A site made of exposed strands and small polar side chains offers a binder little to bury. Hydrogen bonds must compete with water, and nonpolar contact has to be gathered from scattered patches. That is the problem facing a nanobody against the NADH:ubiquinone oxidoreductase intermediate-associated protein 30 domain-containing protein from Neoptera. All structures and binding outcomes here are computed predictions, not experimental findings.

The target: MPSNLKEYCYIVSYLFPGEVDIVWQFGSDECHKQWVTTSDKDHREGFSTCQLSISPMGKALFSGTLDTRVPHDGHIKKAGYCNMKSIRARKSFKREAVLDWTVYTHLVLRVRGDGRSYMLNISTEGYFDLLWNDIYHYVLFTRGGPYWQIAKIPFSKFFLSSKGRVQDKQCPIPLNYISSLGISVGDKINGQFHLEIDYIGLEFDPSHTEIFAYEMYKMPKYIVAT

The starting nanobody: QVQLVESGGGSVQAGGSLRLSCAASGKTFSIYVLGWFRQAPGKEREGVAALYKDFNTTYYADSVKGRFTVSLDNAKNTVYLQMNSLKPEDTALYYCAALPAPKTSYSGKLGKYYWGQGTQVTVSA

Predicted starting complex, target first:
Amino acid sequence: MPSNLKEYCYIVSYLFPGEVDIVWQFGSDECHKQWVTTSDKDHREGFSTCQLSISPMGKALFSGTLDTRVPHDGHIKKAGYCNMKSIRARKSFKREAVLDWTVYTHLVLRVRGDGRSYMLNISTEGYFDLLWNDIYHYVLFTRGGPYWQIAKIPFSKFFLSSKGRVQDKQCPIPLNYISSLGISVGDKINGQFHLEIDYIGLEFDPSHTEIFAYEMYKMPKYIVAT
Amino acid sequence: QVQLVESGGGSVQAGGSLRLSCAASGKTFSIYVLGWFRQAPGKEREGVAALYKDFNTTYYADSVKGRFTVSLDNAKNTVYLQMNSLKPEDTALYYCAALPAPKTSYSGKLGKYYWGQGTQVTVSA
């Protein structure tokens, strides 16, 4: 054993089970400027609008109007989405920063919704020279208030899509290459929506043993040479 | 534009009641969220109650839950704050605020509230 074993044990024991490490504490211009909103209207793909504001209770308010009408240009077949996405930090060198969440098991959100469902989207660093937009999703069901809910979502339950399609072959999130987190609404229900967000954070739960919920869709890791 | 005018403030003894009114005018059909805020001397402005118009959903600060009620009269474009069981710590300048529906999504910009001028509420011991 190394002569400095307590430093190794200290590093491992540094993770305190059940504590939430807050990444975004909403309710200030500083935090909110780390996020960008977009909708189908911004991309000339529809008529939905959204915004991020400080809620009356001093938190984030993601709100807008979902509109499923399709533009009359004949190219767009589906419409009705709004999104908020965290801004990827830039390094002073020529690379953008990535986040390393490998020490955590769960994404944690404290939210107060409107009863609609939302999609949580985790984007990862793209592979060299590929136009690869791997996005990992989880459907967040919200209650209609008036009480806050804490959603603790294991990373093992996120599912992969690529180029906008859910893949029939799945893999776990590469948690060492996180680029951004997004929250979207596109449940095909016309009308206003609102999602109040207190915080988003990360948790380590040592009792969580599931590595990947979609194991039945993975490729085998080895090839038998014969 | 939306214009907001508060009324109904005044002085009352602890345990009493007041009803604040906020009359909205202008492009009021675009209002999505209506809120009541207050600011005591030397303190930051804080949210007291909110109403999400299309959902008719209301939220309250913990300090006023069970004592204050927000409601909307669509015909008069007027939001009310019924304040019961008032305490000296409720003394503040009360503001009405409105958040209109967004015209476009736009990165980096926060939604803008329209504010009234405020109405004073004073609760004596």

Numbering is sequential along each chain, with no antibody scheme. Each step modifies the parent sequence, meaning the best design so far.

We begin with T57->I in CDR2, where threonine only grazes target G144. The variant is predicted to associate about as readily as the parent sequence, which stays. Isoleucine merely brushes target H194, probably burying too little to matter.

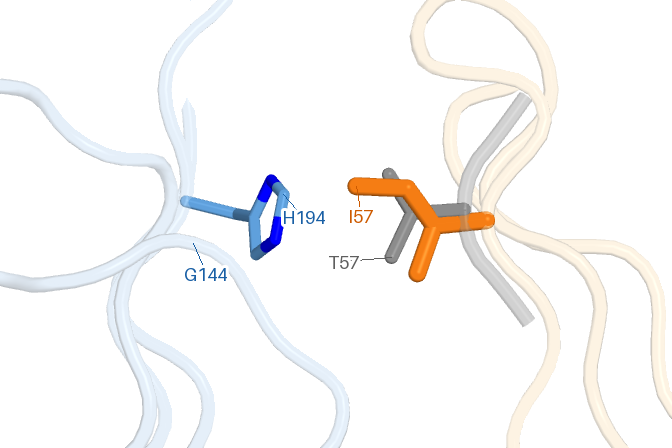
T57->I near target G144 and H194, with the old side chain gray, the new one orange and target residues blue. Only one of the repeated predictions is pictured each time, with dashes for its possible hydrogen bonds; only those that persist from model to model count as bonds in the text.

Y113->W enlarges a CDR3 residue that hydrogen-bonds to the backbone of target I54. The modelled outcome is a decline in binding. Tryptophan keeps that bond and reaches target P56, but binder V33 loses its own contact there, and binder S105 loses a bond to target C50. The bigger ring may crowd its neighbors.

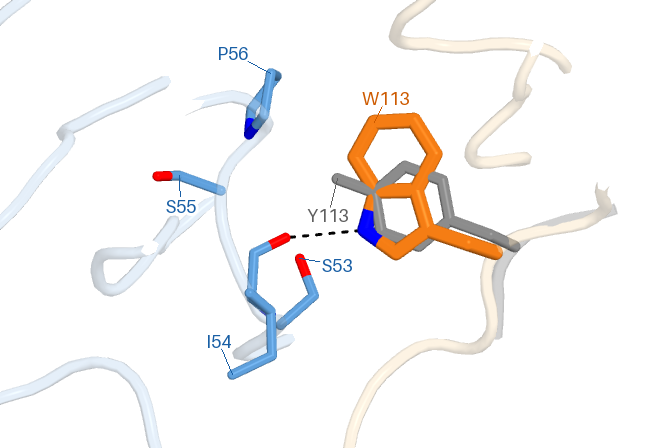
Y113->W beside target I54, S55 and P56.

T57->N returns to the threonine at the edge of target G144. With this replacement, binding is expected to be poorer. Asparagine hydrogen-bonds to target H194, and nearby contacts form, but binder D54 lets go of target Q192 and binder F55 leaves target D114. The new bonds may not repay those losses and the cost of shedding water.

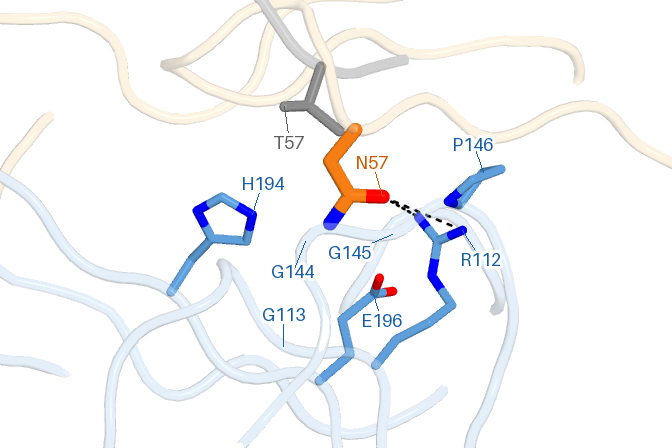
T57->N among target G144, P146, H194 and E196.

F29->S removes a CDR1 ring with no lasting target contact. Its predicted effect is to leave binding about as it is, so F29 remains. Serine also stays off the target, and the contacts gained over in CDR3 bring no evident benefit.

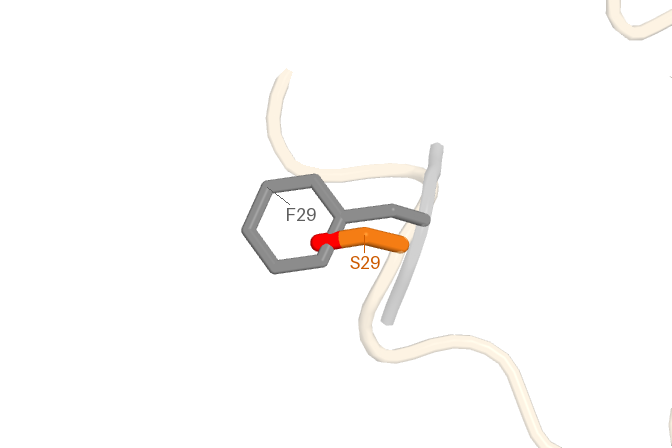
F29->S, with no target residue close enough to draw.

Y32->R replaces a CDR1 tyrosine that rests against target S63, Q192 and H194 and bonds to the F193 backbone. The computed verdict is neutral, and the parent sequence stands. Arginine retains only target Q192, suggesting that the tyrosine's other contacts are dispensable.

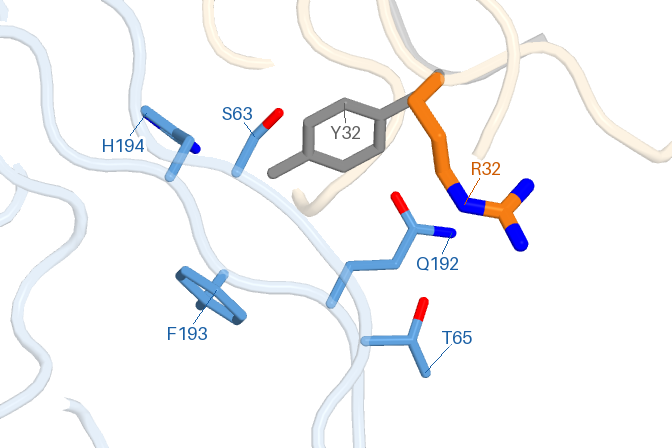
Y32->R near target S63, Q192, F193 and H194.

G108->S adds a side chain where CDR3 skims target K33, W35 and V36. This variant is predicted to associate more readily and becomes the parent sequence. Serine touches the same residues just as lightly, but binder L99, S105 and Y106 gain contacts with target Q51, T37 and V36, respectively. Being less flexible than glycine, it may steady the loop.

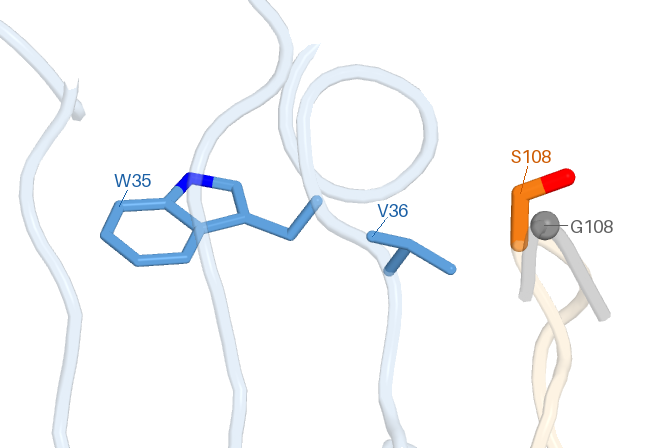
G108->S beside target W35 and V36.

S105->T + S107->N alters two CDR3 serines. The first hydrogen-bonds to target T37, S39, D42 and C50, while the second pairs its backbone with T37. The predicted result is weaker binding. Threonine still fits against the surface but keeps only the C50 bond, and asparagine hardly reaches target V36 and T37. Extra bulk probably disturbs the network, though neither replacement can be blamed alone.

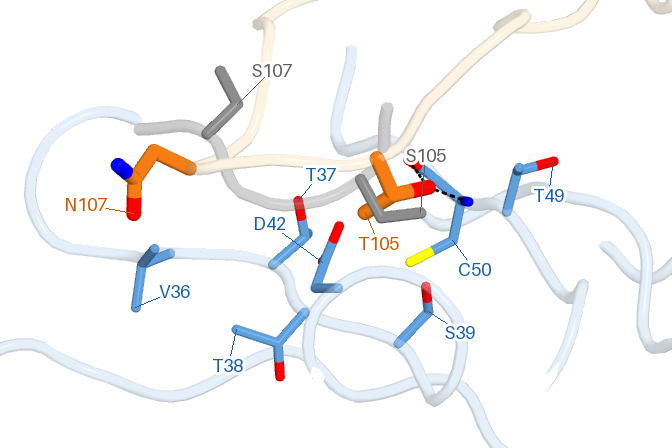
S105->T + S107->N along target V36, T37, S39, D42 and C50.

P100->L changes a CDR3 proline whose backbone bonds to target Q51. If it is made, binding is expected to be far poorer. No reliable bound structure emerges, so contacts cannot explain the loss. Proline's ring may be needed to shape the loop.

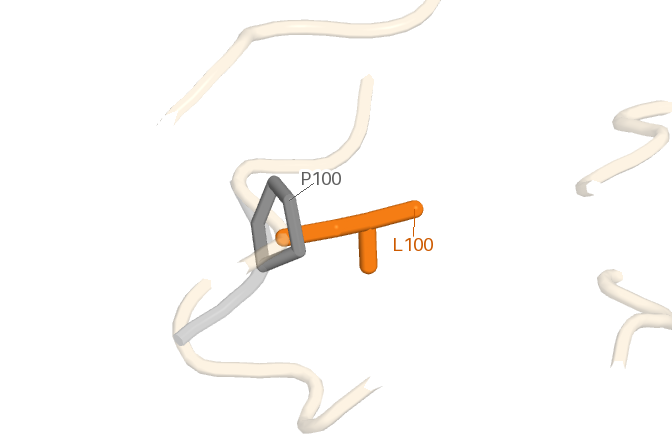
P100->L laid onto the parent's pose, with no target residue near enough to draw.

L99->T + S107->N shortens a CDR3 leucine lying against target Q51 and S53 and revisits the serine paired with target T37. Together they greatly weaken predicted binding, leaving the nanobody's placement uncertain. Lost leucine packing is a plausible cause, but the asparagine could contribute too.

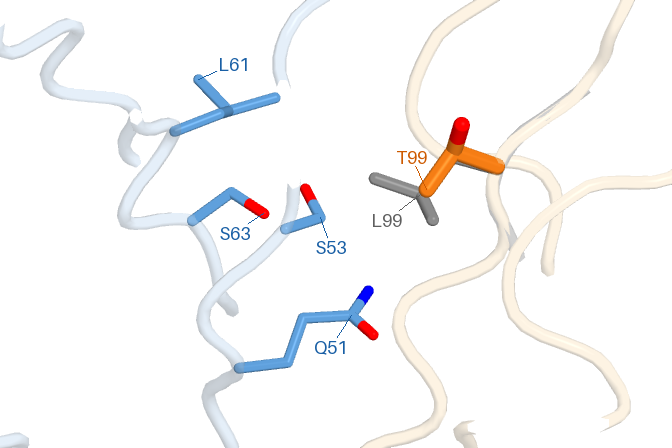
L99->T laid onto the parent's pose near target Q51, S53, L61 and S63.

Y52->D replaces a CDR2 ring seated on target L61 and H194. The modelled verdict is strongly destabilizing, with no dependable complex to inspect. Aspartate would remove a broad packing surface and bring negative charge near target E196, and either could hurt.

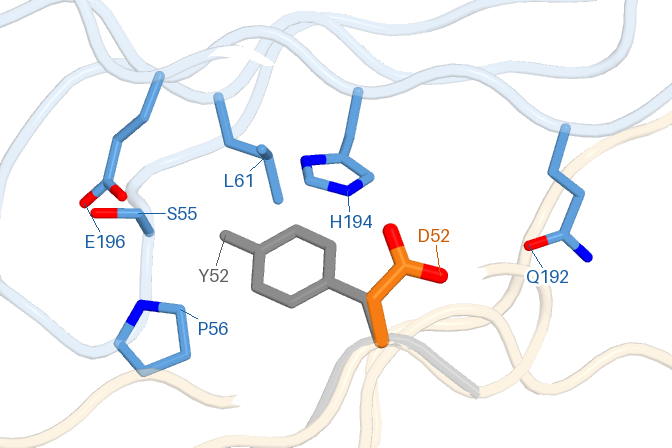
Y52->D laid onto the parent's pose near target L61, H194 and E196.

L110->R puts a charge where CDR3 nestles against target D29, H32, S53 and I54. The variant is predicted to associate less readily than the parent sequence. Arginine forms a salt bridge with target D29 but gives up the leucine's packing, apparently an unequal trade.

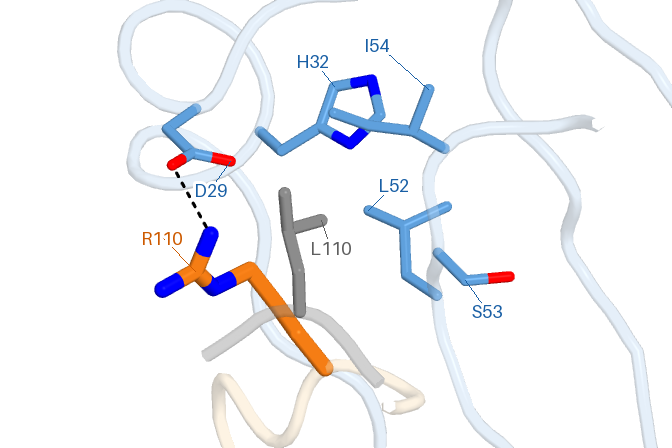
L110->R among target D29, H32, S53 and I54.

Next comes Y32->I + T57->I. In the current parent, the tyrosine bonds to target T49 and contacts Q51, S63, G64 and Q192, while the threonine has no stable partner. The computed outcome is improved binding, and both replacements are carried forward. Binder I32 sits against target S63, G64 and Q192, and binder I57 grazes target G144 and H194. A compact nonpolar residue may suit position 32. However, T57->I was neutral in an earlier background and Y32->I is never tried alone, so credit stays with the pair.

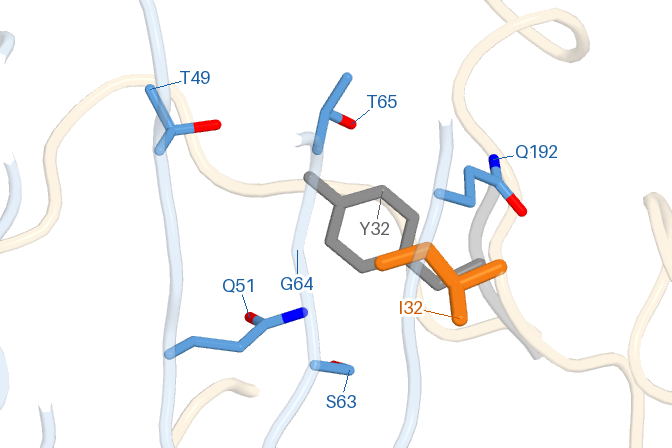
Y32->I near target T49, Q51, S63, G64 and Q192.

L99->F + L110->A enlarges the leucine on target Q51 and S53 and trims the one on target D29, H32, S53 and I54. With both made, binding is expected to be much poorer, and no convincing bound arrangement appears. Crowding at the first position, a gap at the second, or both could be responsible.

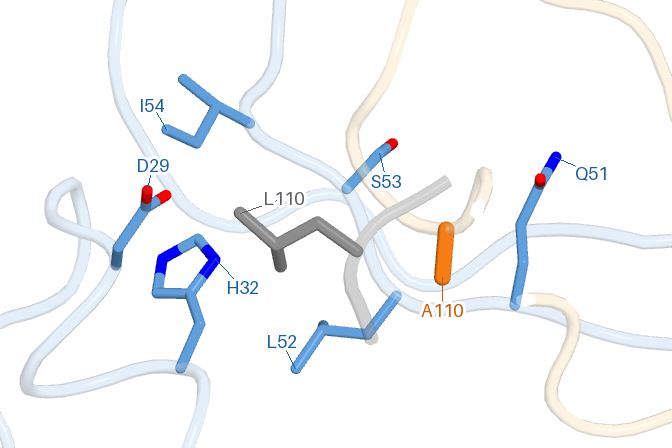
L110->A laid onto the parent's pose near target D29, H32, S53 and I54.

S105->R lengthens the serine tucked against target T38, S39, T49 and C50, amid a web of hydrogen bonds. Its predicted effect is to weaken binding. Arginine instead lies against target K41, close to the like charge of R44, and binder S107 loses its backbone pairing with target T37. Both size and repulsion probably count against it.

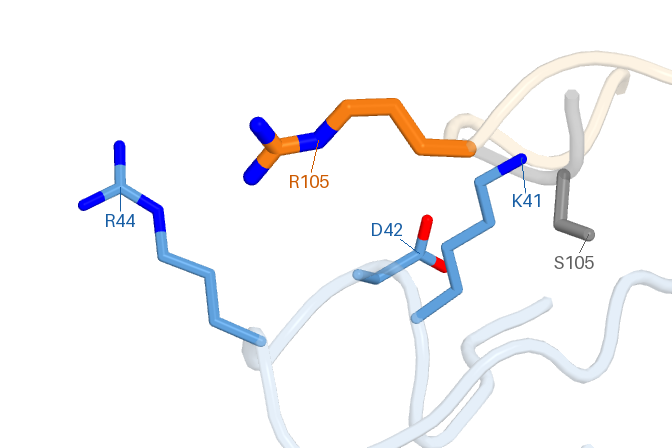
S105->R near target K41, D42 and R44, with the old binder laid onto the new pose.

Y106->S removes a CDR3 ring that covers target V36, T38 and D42, from a residue whose backbone bonds to T37 and D42. The computed verdict is neutral, so the tyrosine stays. Serine keeps a backbone bond to target T37, hinting that the main chain matters more here than the ring.

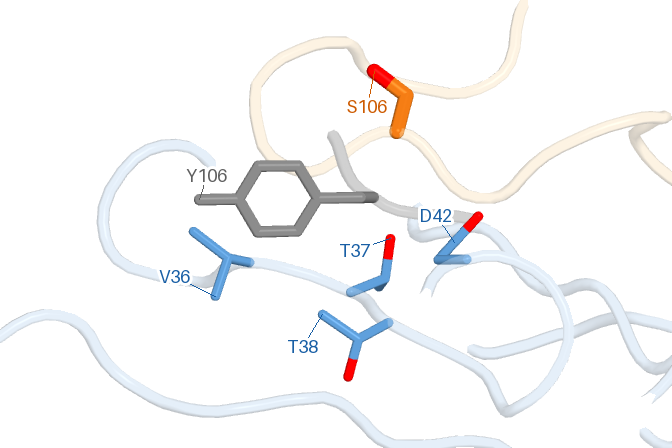
Y106->S beside target V36, T37, T38 and D42.

F55->I replaces a CDR2 ring touching target D114, Q192, F193 and H194. The variant is predicted to associate more readily, and the replacement is kept. Isoleucine meets target D114, G144 and H194, while binder Y52 gains contact with target E196. Binder D54 now bonds to target H194, though it also approaches the negative charge of target D114. The smaller side chain may let CDR2 settle more snugly.

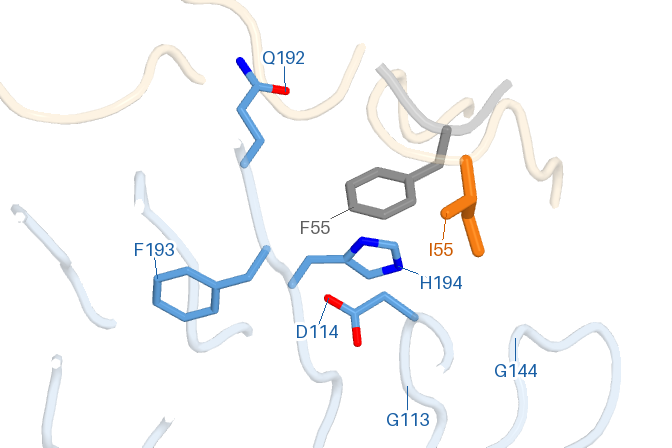
F55->I among target D114, G144, Q192, F193 and H194.

The best design overall combines Y32->I + F55->I + T57->I + G108->S. It is predicted to bind far better than the start, with a confidently modelled interface.

Its sequence: QVQLVESGGGSVQAGGSLRLSCAASGKTFSIIVLGWFRQAPGKEREGVAALYKDINITYYADSVKGRFTVSLDNAKNTVYLQMNSLKPEDTALYYCAALPAPKTSYSSKLGKYYWGQGTQVTVSA

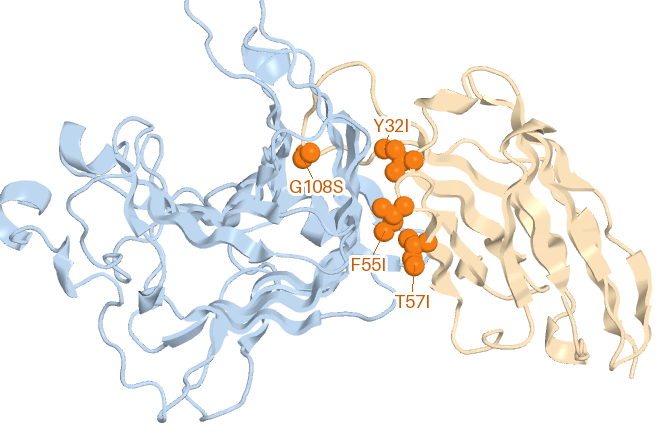
The final complex, with the target pale blue, the binder pale orange and side chains that differ from the start as orange spheres.

The predictions favor a binder whose CDR3 backbone does much of the polar work: P100, P102, K103 and G111 bond to target Q51, T49, K41 and L52, respectively. They favor keeping proline at binder position 100, leucine at 110 and probably at 99, and tyrosine at 52 against target L61 and H194. Binder V33, F37, A50 and Y113 surround target P56, where tryptophan at 113 seems too large.

Compact nonpolar side chains are favored at binder position 55 and, as a pair, at 32 and 57. Serine is preferred over glycine at 108 and looks safest at 105 and 107, although none of these is among the final model's main contacts. Positions 29 and 106 tolerate losing their rings.

The models argue against bulk or positive charge at binder position 105, aspartate at 52, asparagine at 57, and trading leucine's packing at 110 for a salt bridge. On this surface, a new polar contact has to be weighed against the fit it disturbs.